Scientist: The target is a WXG100 family type VII secretion target from Ilumatobacter, possibly just one domain. Our antibody Fv sits against its helices.

Target sequence: MSGTHAVTPDELASLGGTLKAQIEAVNTIITSVDNPLGSIAWTGPAKEKFTQEWSGNFKSALVKLNEAFEVAGTDCERRAEGARIALG

Starting Fv: VH: DVQLQESGPSLVKPSQTLSLTCSVTGDSDSSSFWSWIRKFPGNRLEYMGYVYYDGYARYNPSLKSRISITRDTSKNQYYLDLNSVTTEDTATYYCANLNRGYWGQGTLVTVSA VL: DIVLTQSPATLSVTPGNSVSLSCRASQSVRVRLHWYQQKSHESPRLLIKYVNQLQSGIPSRFSGSGSGTDFTLSINSVETEDFGMYFCQQDSGRPNTFGGGTKLEIK

Colleague: Numbering is sequential along each chain; H: and L: mark the binder's heavy and light chains, and unprefixed residues are the target's. The site spans K20 to T31 and K59 to E81, mixing charged and hydrophobic side chains. All structures and binding effects here are computed and would need experimental confirmation.

Scientist: Does binding rise with D to E at position H:54 and N to W at L:52?

Colleague: No, predicted binding falls sharply. H:D54 forms a salt bridge with R78, and L:N52 hydrogen-bonds to N27 and touches I30. Tryptophan may be too bulky, but no reliable pose emerges to show it.

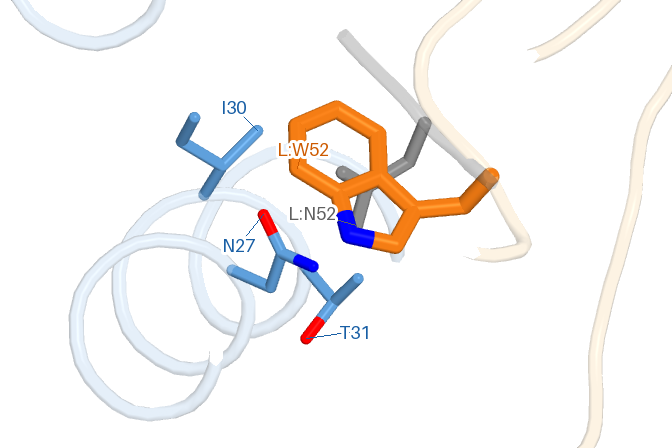
N to W at L:52 near N27, I30 and T31, with the old side chain gray, the new orange and target residues blue. Dashes in these pictures mark polar contacts in a single prediction; the text goes by what most predictions agree on, which may be fewer bonds.

Scientist: Is Y to N at H:52, Y to R at H:53 and D to P at H:54 likely to gain or lose affinity?

Colleague: Likely to lose a great deal, with no dependable placement. The original residues engage T74, D75, R78 and R79, so this CDR-H2 rewrite probably removes too much at once.

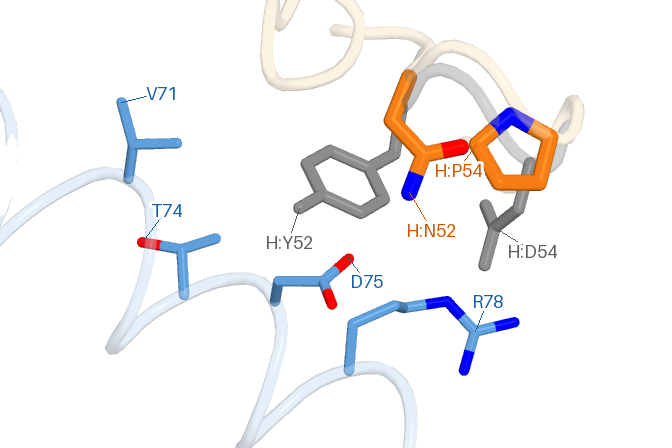
Y to N at H:52 and D to P at H:54, overlaid on the earlier pose near D75 and R78.

Scientist: True or false: Y to F at H:52, V to I at L:31 and Q to I at L:53 cost binding.

Colleague: False; predicted binding improves, making this the baseline. H:F52 gives up hydrogen bonds to D75 but adds packing against V71. L:I53 loses the N66 hydrogen bond and rests on N27 and I30, while L:I31 keeps E24. Better hydrophobic matching may explain the joint gain.

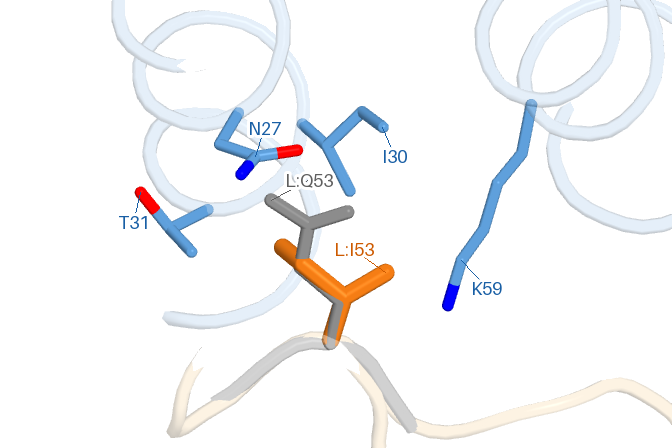
Q to I at L:53 near N27 and I30, with the old binder overlaid on the new pose.

Scientist: Should I worry that F to I at H:33 and D to S at L:91 might wreck binding?

Colleague: Yes, binding is predicted to worsen greatly, and the placement is uncertain. H:F33 covers E70, V71 and T74, which isoleucine may not span. L:D91 has no steady contact to lose.

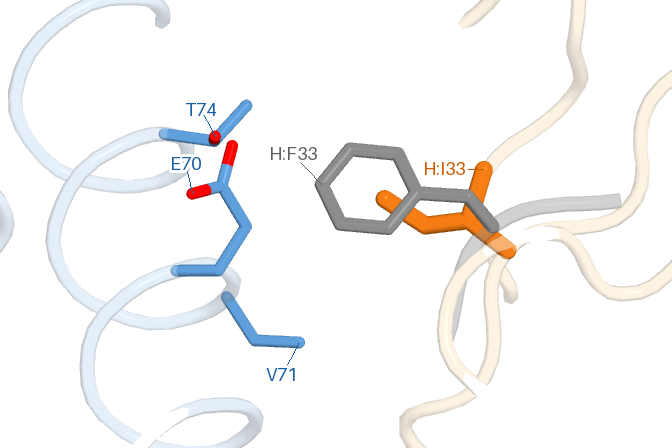
F to I at H:33, overlaid on the earlier pose near E70, V71 and T74.

Scientist: Does binding rise with D to W at H:54 and R to W at L:32?

Colleague: No, it drops steeply in the prediction, without a credible pose. Tryptophan cannot reproduce the salt bridges from H:D54 to R78 or L:R32 to E70.

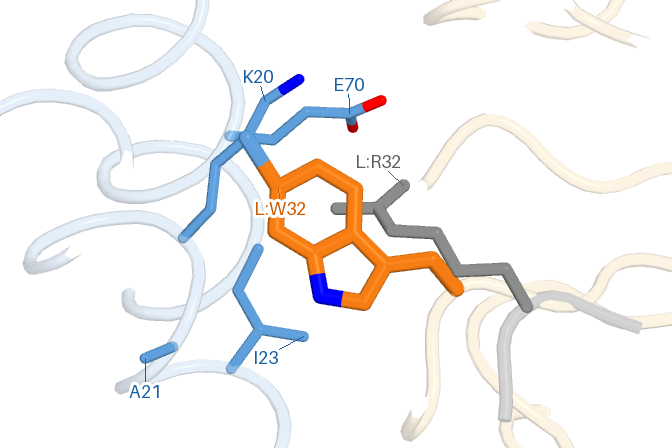
R to W at L:32 near K20, I23 and E70.

Scientist: Would R to V at H:100 with Y to V at L:50 gain or lose affinity?

Colleague: It is expected to lose heavily, and its position is unresolved. H:R100 pairs with E67, and L:Y50 lies against I23 and N27. Valine offers neither the charge nor the reach.

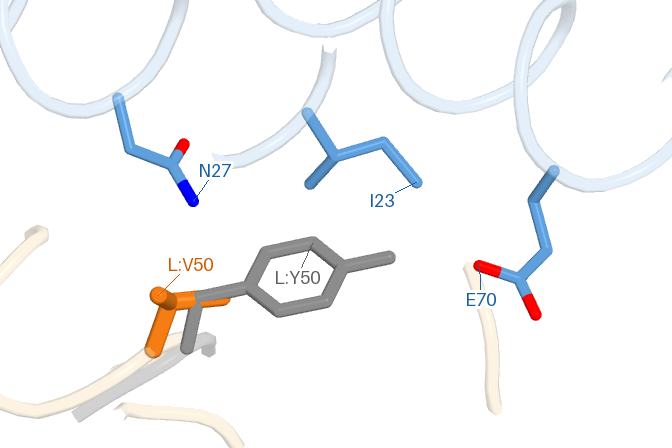
Y to V at L:50 near I23, N27 and E70.

Scientist: True or false: F to R at H:33, I to S at L:31 and L to F at L:54 cost binding.

Colleague: False; predicted binding is about the same, and the baseline stays. H:R33 trades packing for a salt bridge with E70. That may offset L:S31 only grazing E24 and L:F54 losing a backbone hydrogen bond with K59.

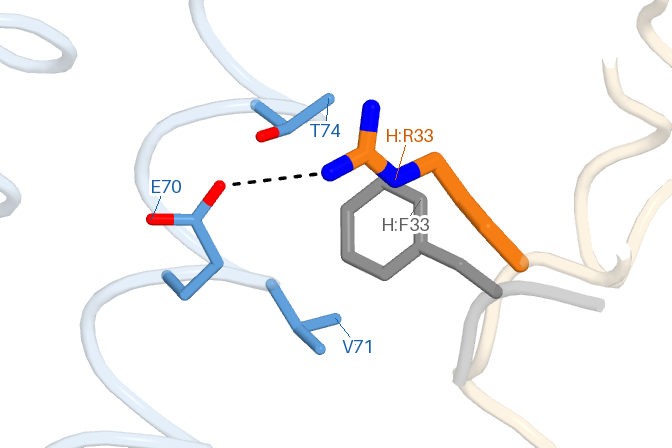
F to R at H:33 near E70, V71 and T74.

Scientist: I'm worried about R to S at H:58 and N to L at H:99. Should I be?

Colleague: No, predicted binding strengthens, and this candidate becomes the baseline. H:58 loses its salt bridge with E81, but H:L99 packs against E67 and E70, which asparagine only brushed. Leucine plausibly suits the glutamates' hydrocarbon stems. L:Y50 also hydrogen-bonds to E70, so the credit is hard to divide.

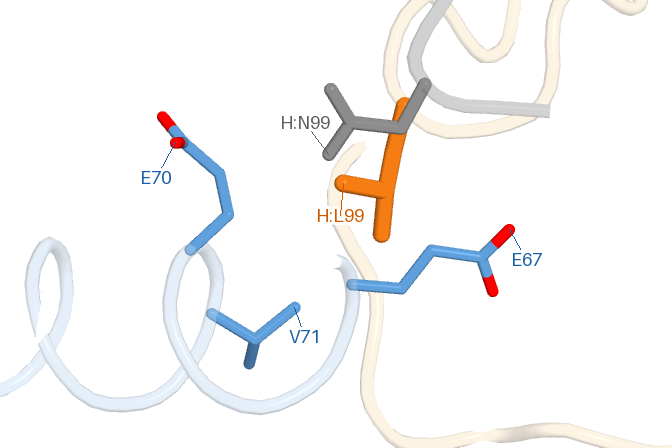
N to L at H:99 near E67, E70 and V71.

Scientist: Does binding rise with Y to V at L:50 and L to D at L:54?

Colleague: No, computed binding falls a long way. L:V50 touches N27 but loses tyrosine's I23 packing and E70 hydrogen bond. L:D54 loses the link to K59, despite its opposite charge.

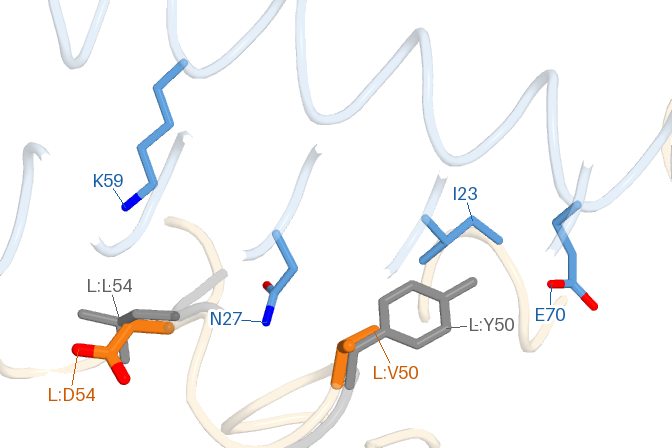
Y to V at L:50 and L to D at L:54 near I23, N27, K59 and E70.

Scientist: Is F to Y at H:52 with L to S at H:99 likely to gain or lose affinity?

Colleague: Likely to lose substantially. H:Y52 keeps V71, D75 and R78 but not T74, while H:S99 only skims the glutamates leucine covered. Both replacements undo hydrophobic changes, and either could matter.

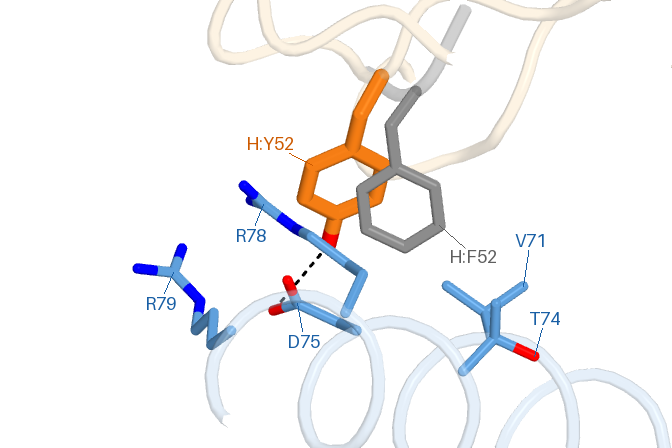
F to Y at H:52 near V71, T74, D75 and R78.

Scientist: True or false: L to W at H:99 and D to Y at L:91 cost binding.

Colleague: True, a large loss is predicted, with no trustworthy pose. H:L99 and L:D91 both sit near E70, so two large rings may crowd that spot, even though the aspartate's like charge disappears.

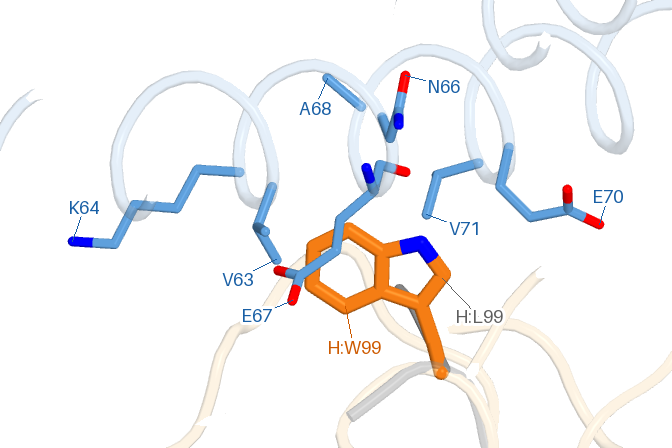
L to W at H:99, overlaid on the earlier pose near E67, E70 and V71.

Scientist: Might L to G at H:99 and R to Y at L:32 wreck binding?

Colleague: Yes, it is predicted to weaken drastically. Glycine loses leucine's packing, and L:Y32 hydrogen-bonds to N27 where arginine paired with E70. The binder shifts, also breaking the H:R100 salt bridge with E67.

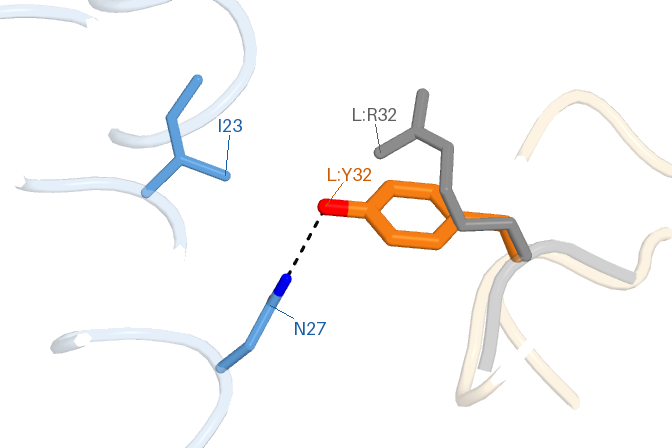
R to Y at L:32 near I23 and N27, with the old binder overlaid on the new pose.

Scientist: Does binding rise with R to L at L:32 and I to M at L:53?

Colleague: No, modelled binding falls markedly. L:M53 keeps N27 and I30, while L:L32 leans on K20 and gives up E70. That lost salt bridge is a plausible cause, although L:K49 now pairs with E70 and the K59 hydrogen bond also goes.

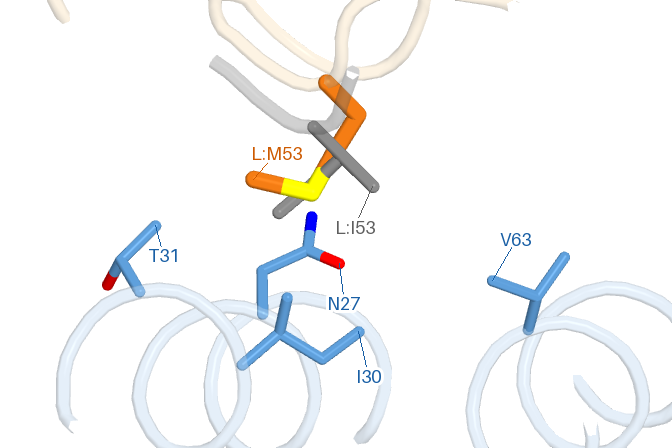
I to M at L:53 near N27, I30 and V63.

Scientist: Would Y to E at H:56, Y to S at L:50 and L to Q at L:54 gain or lose affinity?

Colleague: A severe loss is expected, with no convincing placement. The rings resting on R78 and I23 both go, and L:54 changes beside K59. Polar replacements probably cannot supply the same packing.

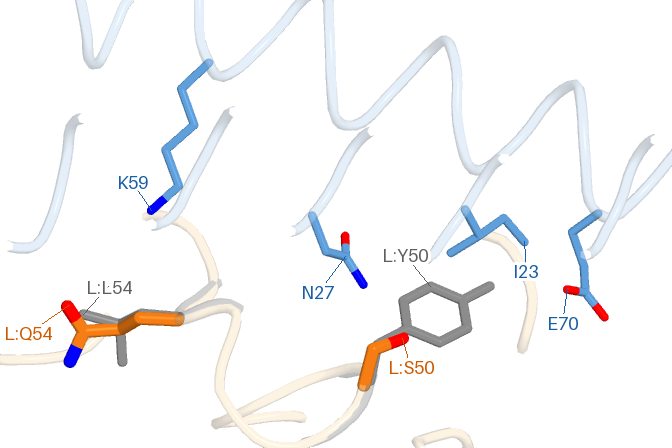
Y to S at L:50 and L to Q at L:54, overlaid on the earlier pose near I23, K59 and E70.

Scientist: True or false: Y to L at L:50 and L to V at L:54 cost binding.

Colleague: True, predicted binding declines. L:L50 keeps I23 but cannot hydrogen-bond to E70, and L:V54 loses the K59 hydrogen bond. Retaining I23 may explain why this is milder than the candidates with valine at L:50.

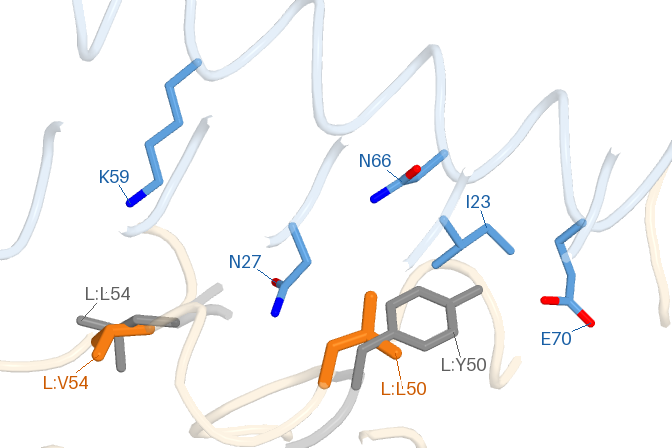
Y to L at L:50 and L to V at L:54 near I23, K59 and E70.

Scientist: Should I worry about S to I at H:31 and P to L at L:95?

Colleague: No, they are predicted to enhance binding and are carried forward. H:31 only grazes V71 before and after, and L:95 has no steady contact either way. H:F33 regains V71, but the contacts do not really explain the gain.

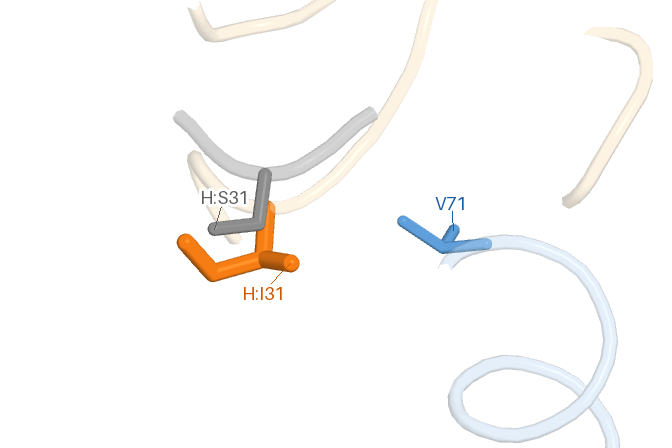
S to I at H:31 near V71.

Scientist: Does binding rise with S to N at H:32 and L to F at L:54?

Colleague: No, predicted binding falls. H:N32 presses closer to V71, perhaps a poor partner for a polar amide, and L:F54 loses the K59 hydrogen bond. Phenylalanine there also appeared in a neutral candidate, so blame is uncertain.

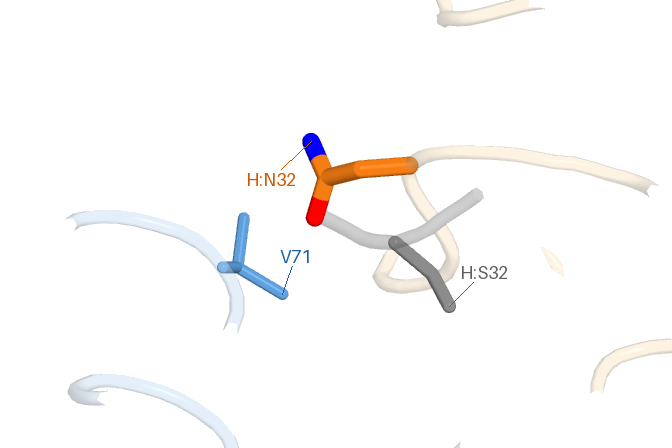
S to N at H:32 near V71.

Scientist: Which design is best overall?

Colleague: The baseline carrying H:I31, H:F52, H:S58, H:L99, L:I31, L:I53 and L:L95. It is confidently placed and predicted to bind far better than the start.

Its sequence: VH: DVQLQESGPSLVKPSQTLSLTCSVTGDSDSISFWSWIRKFPGNRLEYMGYVFYDGYASYNPSLKSRISITRDTSKNQYYLDLNSVTTEDTATYYCANLLRGYWGQGTLVTVSA VL: DIVLTQSPATLSVTPGNSVSLSCRASQSVRIRLHWYQQKSHESPRLLIKYVNILQSGIPSRFSGSGSGTDFTLSINSVETEDFGMYFCQQDSGRLNTFGGGTKLEIK

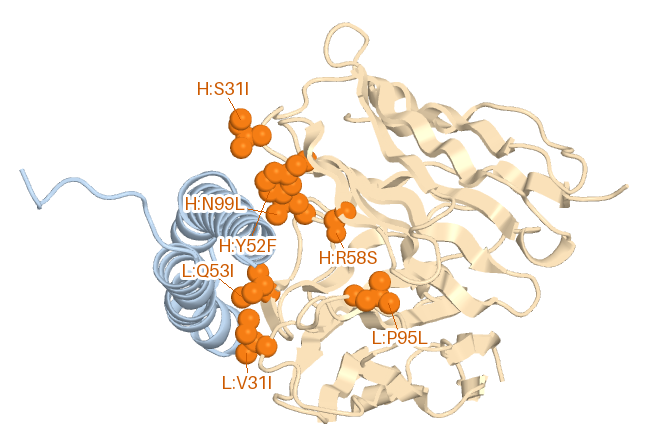
The final complex, with the target pale blue, the binder pale orange and changed side chains as orange spheres.

Scientist: So what does this target want?

Colleague: The predictions favor hydrophobic packing flanked by salt bridges. That means phenylalanine at H:52 over V71 and T74, leucine at H:99 against E67 and E70, and isoleucine at L:53 beside I30. Tyrosine at L:50 serves both I23 and E70, H:Y56 covers R78, and L:L54 keeps the backbone link to K59. The favored charges are H:R100 for E67, L:R32 for E70 and H:D54 for R78, while the E81 bridge looks dispensable.

They argue against tryptophan at the positions tried, small residues at H:99 or L:50, and removing those favored charges. Because every candidate combines replacements, each single-position preference remains an inference.